A minibinder for a Plectus sambesii exonuclease domain

A lone tryptophan sits in a short helix near the C-terminus of the target, an exonuclease domain-containing protein from Plectus sambesii. The site also includes several largely hydrophobic strands and a helix bearing charged side chains. The binder has 64 residues. All structures here are predictions, and every outcome is computed from them rather than measured.

Target sequence: MAACVVPPVILLVYDFETTGLSTKTAEITQLTIMTVDEMNNRSYSAYFVPEAEISYMAAQITGLAVEIDEYGQQHLTKQGMRVPAVPPAVGMLEFVLFIEKVVAAAANDAMVLLVAHNGRRFDERFLVRYMQRFNIHTHPIWTR

Starting binder: MKKKRKGPPYISKDGLYINVFQARNLNPDEEIELTEEELKVIFEILDEYLDKIIEKFLKFKKER

Co-folded model of the target and the binder:
Amino acid sequence: MAACVVPPVILLVYDFETTGLSTKTAEITQLTIMTVDEMNNRSYSAYFVPEAEISYMAAQITGLAVEIDEYGQQHLTKQGMRVPAVPPAVGMLEFVLFIEKVVAAAANDAMVLLVAHNGRRFDERFLVRYMQRFNIHTHPIWTR
Amino acid sequence: MKKKRKGPPYISKDGLYINVFQARNLNPDEEIELTEEELKVIFEILDEYLDKIIEKFLKFKKER
């Protein structure tokens, strides 16, 4: 009779802000992920620069806008104030590296629970689409 | 005791949506198999931390 051993559990809460409610066409504007464990109190948050222009209607709803500096580089503003933002590909890579760092501090057989609030597969659909869009889904931490 | 169950996404009270992965294989397209005992313990841990999960996440969003 083998002993029933339950692996350690890692709790991660994540949320996206987006340009709209369409999980097929809206873009992520901010990603936040954090641990719940007091021993490993870690978080990552980043604003994303959308690859498409933010429509005037979406800008009115979100307070987000894309500005172009004197060098022709795009920047994100929120409520008229510049925010430090990254390209989505960089942000998704940093998201995966954050999870990898949390996982590396835990047992190899740990279970990871990704929790989204009030999302009902909203956040998960953006997550999957962006992982595929930027080939993050092929990163070793995400594949067999 | 050999029978295993897949660990599908679980929607808990208050609208939480939870994906369960193994630490070294976070493939979103792959379902993992969990025993009934594993599921019970995971749900007990989740219930224990549920208020902290909601409070911490919501406070962070308000402070943005």
């Amino acid at each position: 009779m083998a002993a029933c051993v339950v692996p350690p559990v890692i709790l991660l809460v994540y949320d996206f802000e987006t340009t709209g409610l369409s999980t097929k066409t809206a873009e992520i504007t901010q990603l936040t992920i954090m641990t719940v464990d007091e021993m490993n109190n870690r978080s990552y948050s980043a604003y994303f620069v959308p690859e498409a222009e933010i429509s005037y209607m979406a800008a009115q709803i979100t307070g987000l806008a894309v500005e172009i500096d004197e060098y022709g580089q795009q920047h994100l503003t929120k409520q008229g104030m510049r925010v430090p933002a990254v390209p989505p590909a960089v942000g998704m890579l940093e998201f995966v590296l954050f999870i990898e760092k949390v996982v590396a501090a835990a047992a190899n057989d740990a279970m990871v629970l990704l929790v989204a609030h009030n999302g009902r597969r909203f956040d998960e659909r953006f997550l999957v689409r962006y992982m595929q869009r930027f080939n993050i889904h092929t990163h070793p931490i995400w594949t067999r | 005791m050999k029978k295993k169950r897949k660990g599908p996404p679980y929607i808990s009270k208050d609208g939480l949506y939870i994906n369960v992965f193994q630490a070294r294989n976070l493939n979103p397209d792959e379902e993992i198999e969990l025993t009934e005992e594993e599921l019970k313990v995971i749900f007990e841990i989740l219930d224990e931390y549920l208020d902290k999960i909601i409070e911490k996440f919501l406070k962070f969003k308000k402070e943005r």

The starting design, which is the first lead, lays its second strand along target residues 112 to 117 and its helix across target V9, L11, V13 and M34. Substitutions always refer to the binder, and each mutant is built on the current lead and compared with it.

The predicted interaction between the target and the Y17F+I18Y mutant is essentially unaffected. Both positions lie in the second strand and start with little contact. F17 makes a backbone hydrogen bond to target N118, and the larger Y18 rests on target V115 and H117. The binder shifts, however, and its helix loses some packing, which may cancel these gains. The lead is unchanged.

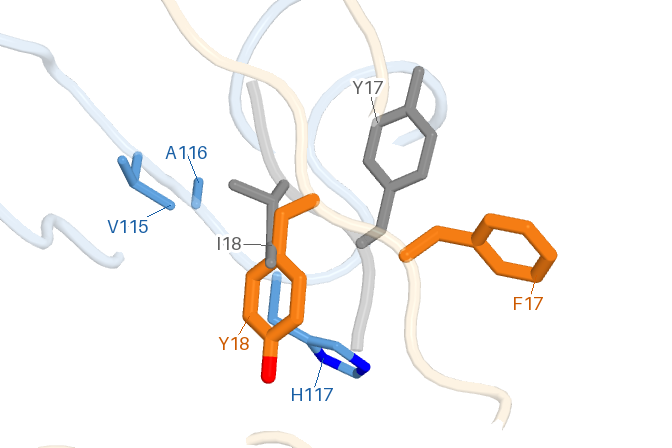
Y17F+I18Y near target V115, A116 and H117, with the old binder overlaid on the new pose, old side chains in gray, new ones in orange and target residues in blue. In every panel, a dashed line is a polar contact in that particular model; the text follows the consensus of the predictions, so the two can differ.

With L34E+I45F, binding is expected to stay level with the current lead. Loop position 34 has no lasting target contact as either residue, and F45 in the helix covers target V9 as the isoleucine does. The binder moves, trading some contacts for others, and neither substitution is kept.

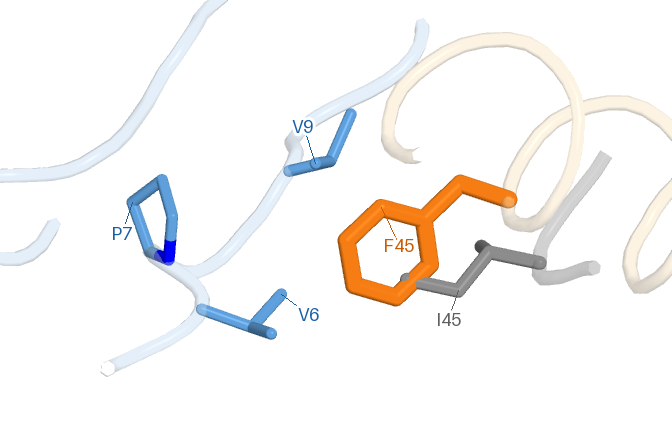
I45F beside target V6, P7 and V9.

If L34E+K56I is applied, predicted binding goes up sharply. E34 again stays off the target. In the helix, K56 touches only target M34, whereas I56 reaches V13, M34 and V36. A branched hydrocarbon suits this greasy patch better than a charged lysine, so K56I is the likelier cause, though it is not tested alone. This mutant becomes the lead.

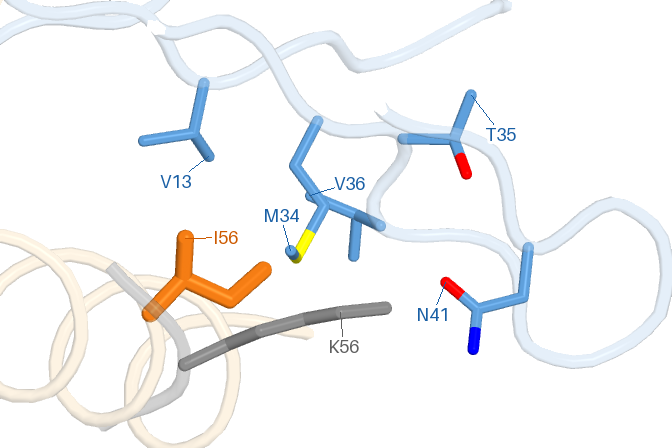
K56I with target V13, M34, T35, V36 and N41.

The modelled interaction with the Y17T+Q22R mutant benefits. T17 keeps the tyrosine's backbone hydrogen bonds to target H117 and N118. At the other end of the strand, R22 retains the glutamine's packing on target M111 and L113 and adds a hydrogen bond to the backbone of target R144. Binder R24 also settles against the target's C-terminus, so a better anchor there may explain the gain. Both substitutions carry forward.

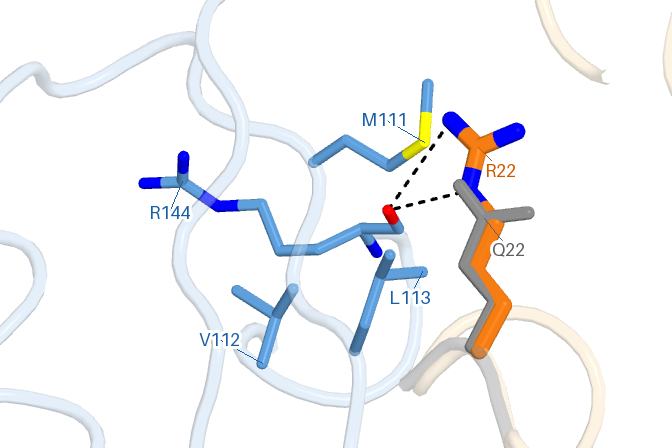
Q22R with target M111, V112, L113 and R144.

With A23M+E38D, binding is expected to fall below that of the current lead. In the loop after the strand, M23 keeps the alanine's contacts with target V112 and W142 and reaches I99 and I141, but leaves R144. The shorter D38 in the helix nearly loses target M111, and binder F21 comes off target L127. The added hydrophobic contact apparently does not cover these losses, and the mutant is dropped.

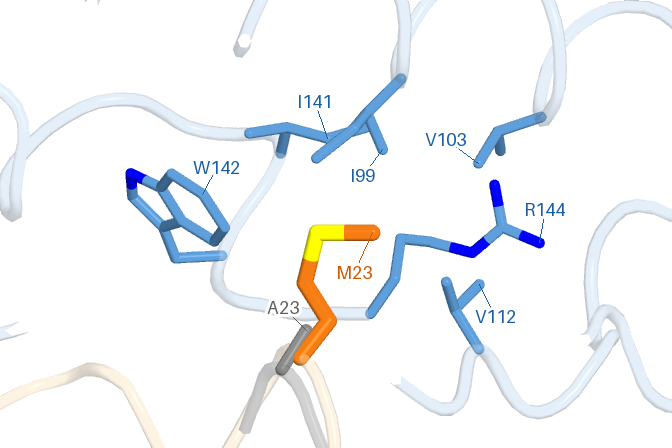
A23M among target I99, V103, V112, I141, W142 and R144.

If N19R+N27Q is applied, predicted binding rises. The strand changes register, and the backbone at position 19 pairs with target L114 instead of A116. Where the asparagine lies by target G119 and R120, R19 stretches over L114, L127 and W142 and forms a salt bridge with E124. Arginine plausibly fits because it offers a long nonpolar stem and a charged tip. Loop position 27 goes from grazing the target to no stable contact. The pair becomes the lead.

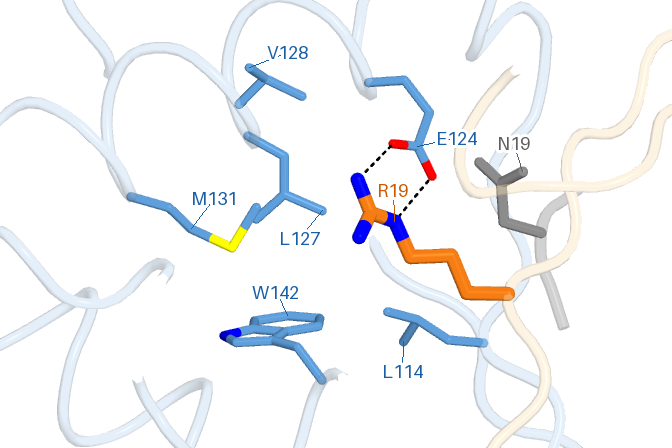
N19R with target L114, E124, L127, V128, M131 and W142, the old binder overlaid on the new pose.

The predicted interaction with the I11L+I18V mutant suffers badly. Position 11, in the first strand, stays clear of the target either way. I18 sits on target L113 and V115, while the smaller valine only brushes V115, and binder R19 loses target L114 and L127. Position 18 may need at least the reach of isoleucine. The lead stands.

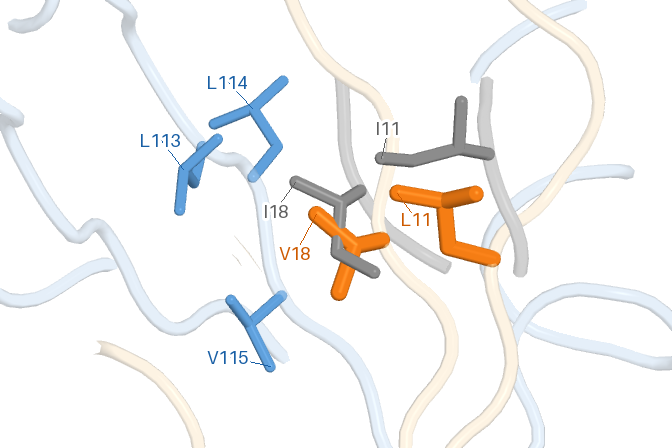
I11L+I18V with target L113, L114 and V115.

With K6I+Y10T, binding is expected to weaken relative to the current lead. Both are loop positions. Unlike the lysine, I6 contacts the target, at V128, Q132, H137 and W142. T10, however, largely gives up the tyrosine's packing on target R120 and E124, and binder R19 loses some of its own. The new patch seems a poor exchange for the aromatic ring, and the pair is set aside.

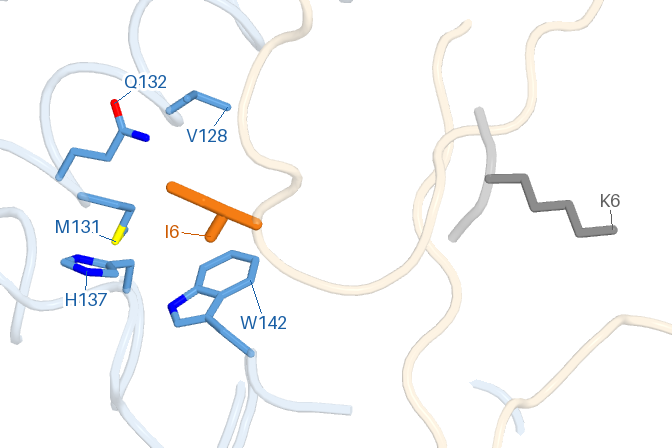
K6I near target V128, M131, Q132, H137 and W142, the old binder overlaid on the new pose.

If Q27N+D29L is applied, predicted binding goes down. Two loop positions that were free now touch the target, N27 at H137 and L29 at Q132. Meanwhile binder Y10 and T17 both lose target R120, so peripheral contacts may come at the expense of central ones. The lead keeps Q27 and D29.

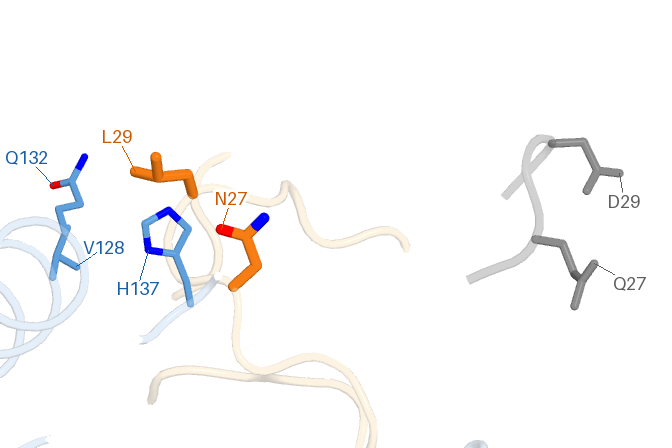
Q27N+D29L near target V128, Q132 and H137, the old binder overlaid on the new pose.

The modelled interaction with the R24W+V41L mutant suffers heavily. Loop residue R24 makes a backbone hydrogen bond to target N108, whereas W24 lies on L114, E124, L127, M131 and W142. That is largely the surface used by binder R19, which loses L114 and L127, suggesting that the two compete. In the helix, L41 swaps the valine's contact with target P7 for V9. Neither is kept.

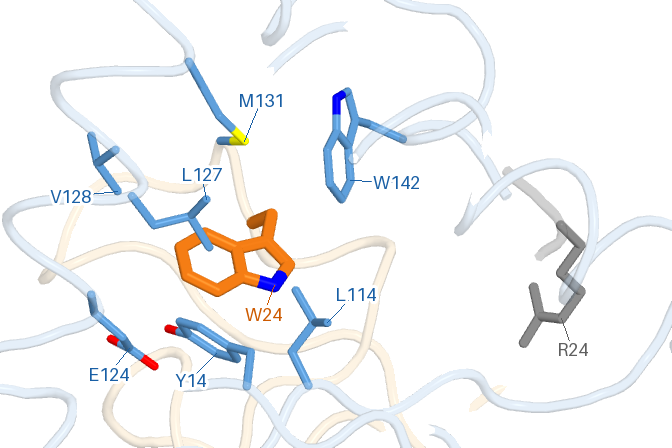
R24W with target Y14, L114, E124, L127, V128, M131 and W142, the old binder overlaid on the new pose.

With L16I+T17R, binding is expected to drop far below that of the current lead. I16 keeps the leucine's contact with target H117 but loses V115. T17 lies against target G119, R120 and E124, whereas R17 ends up near R121, and the shifted strand brings binder R19 close to target R120. Repulsion between these arginines probably contributes. The mutant is discarded.

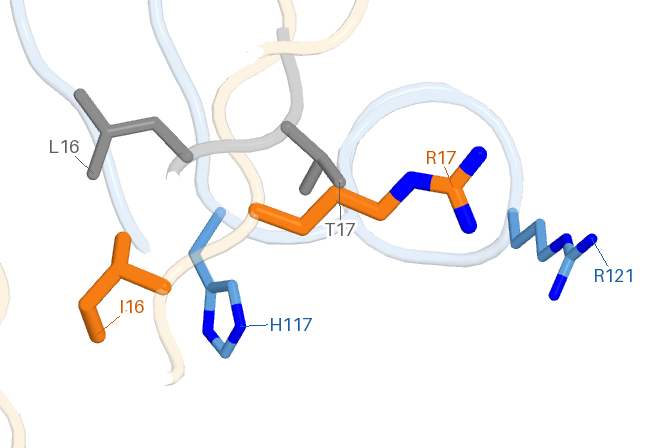
L16I+T17R near target H117 and R121, the old binder overlaid on the new pose.

If R19L+F21L is applied, predicted binding falls steeply. L19 cannot form the salt bridge to target E124 and moves to N118, G119 and R121. F21 fills a hydrophobic pocket of target I99, V103, V112, L114, I141 and W142, but L21 packs only against E124. The strand slips out of register, plausibly because two anchors go at once. The lead stays.

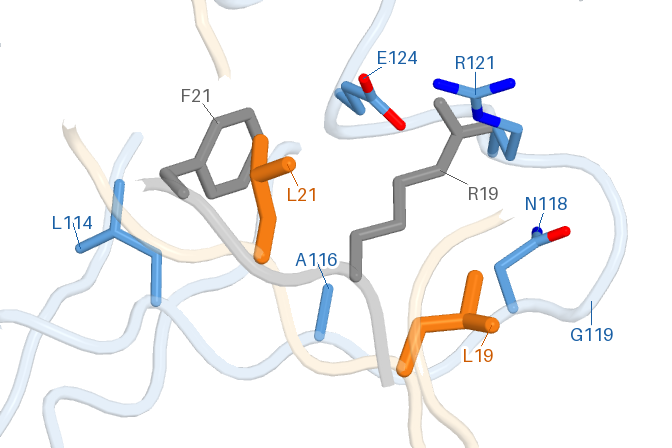
R19L+F21L with target L114, A116, N118, G119, R121 and E124, the old binder overlaid on the new pose.

The predicted interaction with the T17F+I56E mutant suffers greatly. F17 keeps the threonine's contacts, although binder Y10 and R19 lose packing on target E124. E56 retains only target M34, giving up V13 and V36. As with lysine, a charge seems ill suited to this nonpolar patch, though F17 may share the cost. The pair is not adopted.

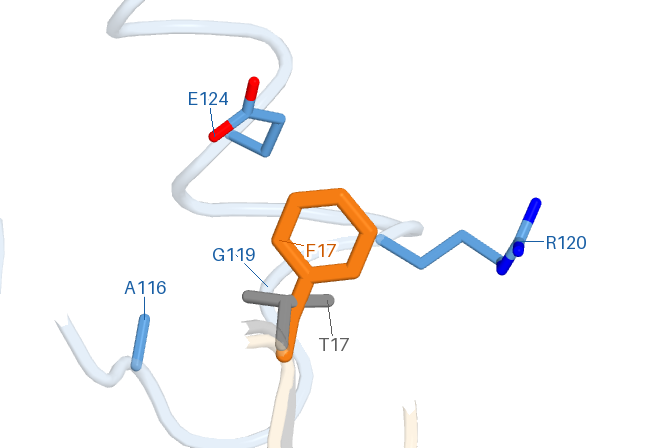
T17F with target A116, G119, R120 and E124.

With R22K+I42L, binding is expected to decrease markedly from the current lead. K22 loses the arginine's backbone hydrogen bond to target R144 and only grazes M111. In the helix, L42 covers target M111 and L113 just as isoleucine does. Binder R19 also loses packing, but the contacts do not fully explain so large a drop from such conservative changes. The lead is retained.

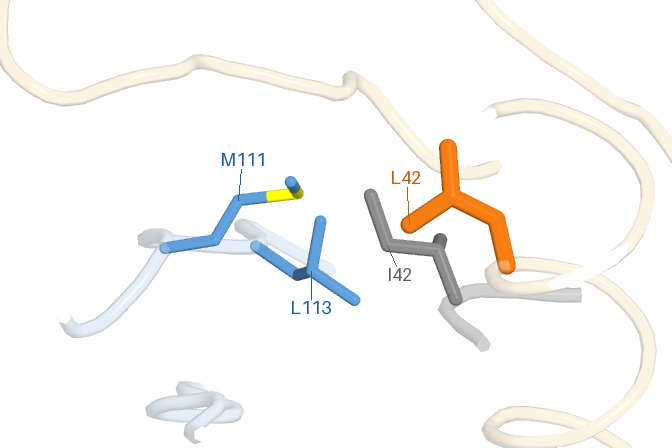
I42L against target M111 and L113.

If E38F+Y49D is applied, predicted binding goes down a long way. Both helix positions keep their partners, target M111 for 38 and L11 for 49, and D49 also touches V36. Replacing an aromatic ring with a carboxylate among these hydrophobic residues is probably costly, and binder R19 loses target L127 and W142. Neither substitution carries forward.

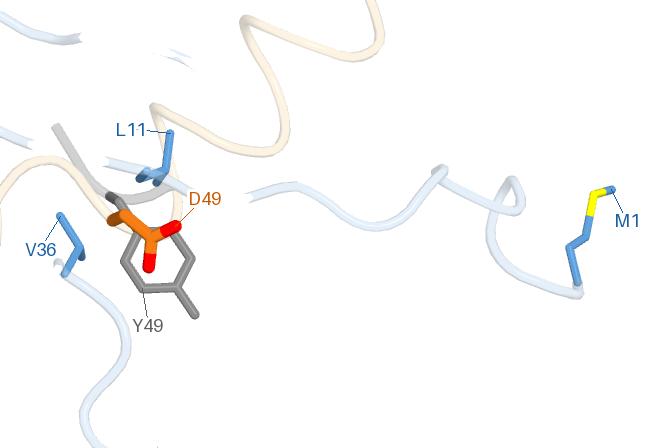
Y49D near target M1, L11 and V36.

The modelled interaction with the R22N+R64D mutant suffers severely. N22 loses the backbone bond to target R144, and the binder shifts. At the binder's C-terminus, R64 forms a salt bridge with target E17, whereas D64 sets a like charge beside it. A new salt bridge to target K78 does not appear to compensate, and the mutant is dropped.

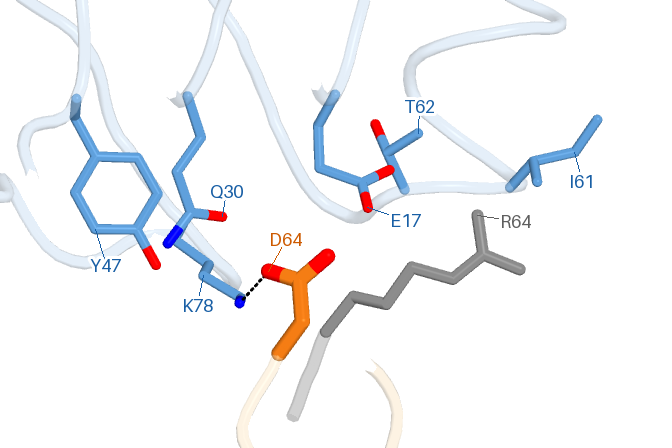
R64D with target E17, Q30, Y47, I61, T62 and K78.

The best design overall is the lead established by N19R+N27Q, which carries Y17T+N19R+Q22R+N27Q+L34E+K56I. It is predicted to bind far better than the start, with a confidently modelled interface.

Final binder: MKKKRKGPPYISKDGLTIRVFRARNLQPDEEIEETEEELKVIFEILDEYLDKIIEIFLKFKKER

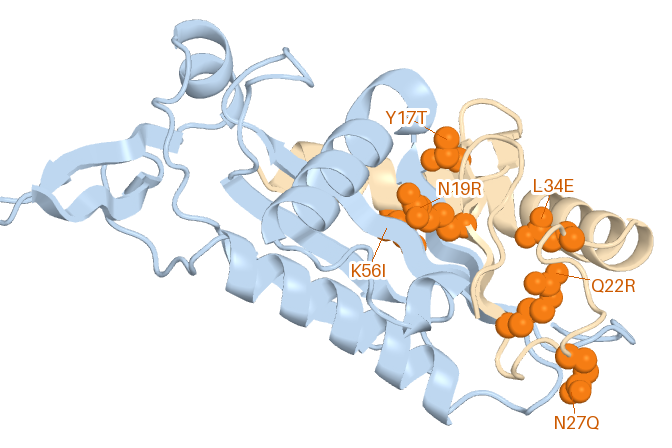
The final complex, with the target in pale blue, the binder in pale orange and side chains that differ from the start as orange spheres.

The predictions favor a binder strand paired by its backbone with the target strand running through V112, L114 and A116. On the binder, they favor an aromatic F21 in the pocket by target W142, a long, positive R19 reaching target E124, sizeable hydrophobic residues at 16 and 18, and arginine at 22. Y10 and T17 cover target R120 and E124. The helix does best with a nonpolar face, notably Y49 and I56 alongside I42, I45, F57 and F60, followed by a positive residue at 64 facing target E17.

The predictions disfavor charges at binder positions 49 and 56, a positive charge at 17, an acid at 64, and loop substitutions that gain outlying contacts while disturbing Y10 or R19. Because every substitution is tested in a pair, these single-position preferences remain inferences.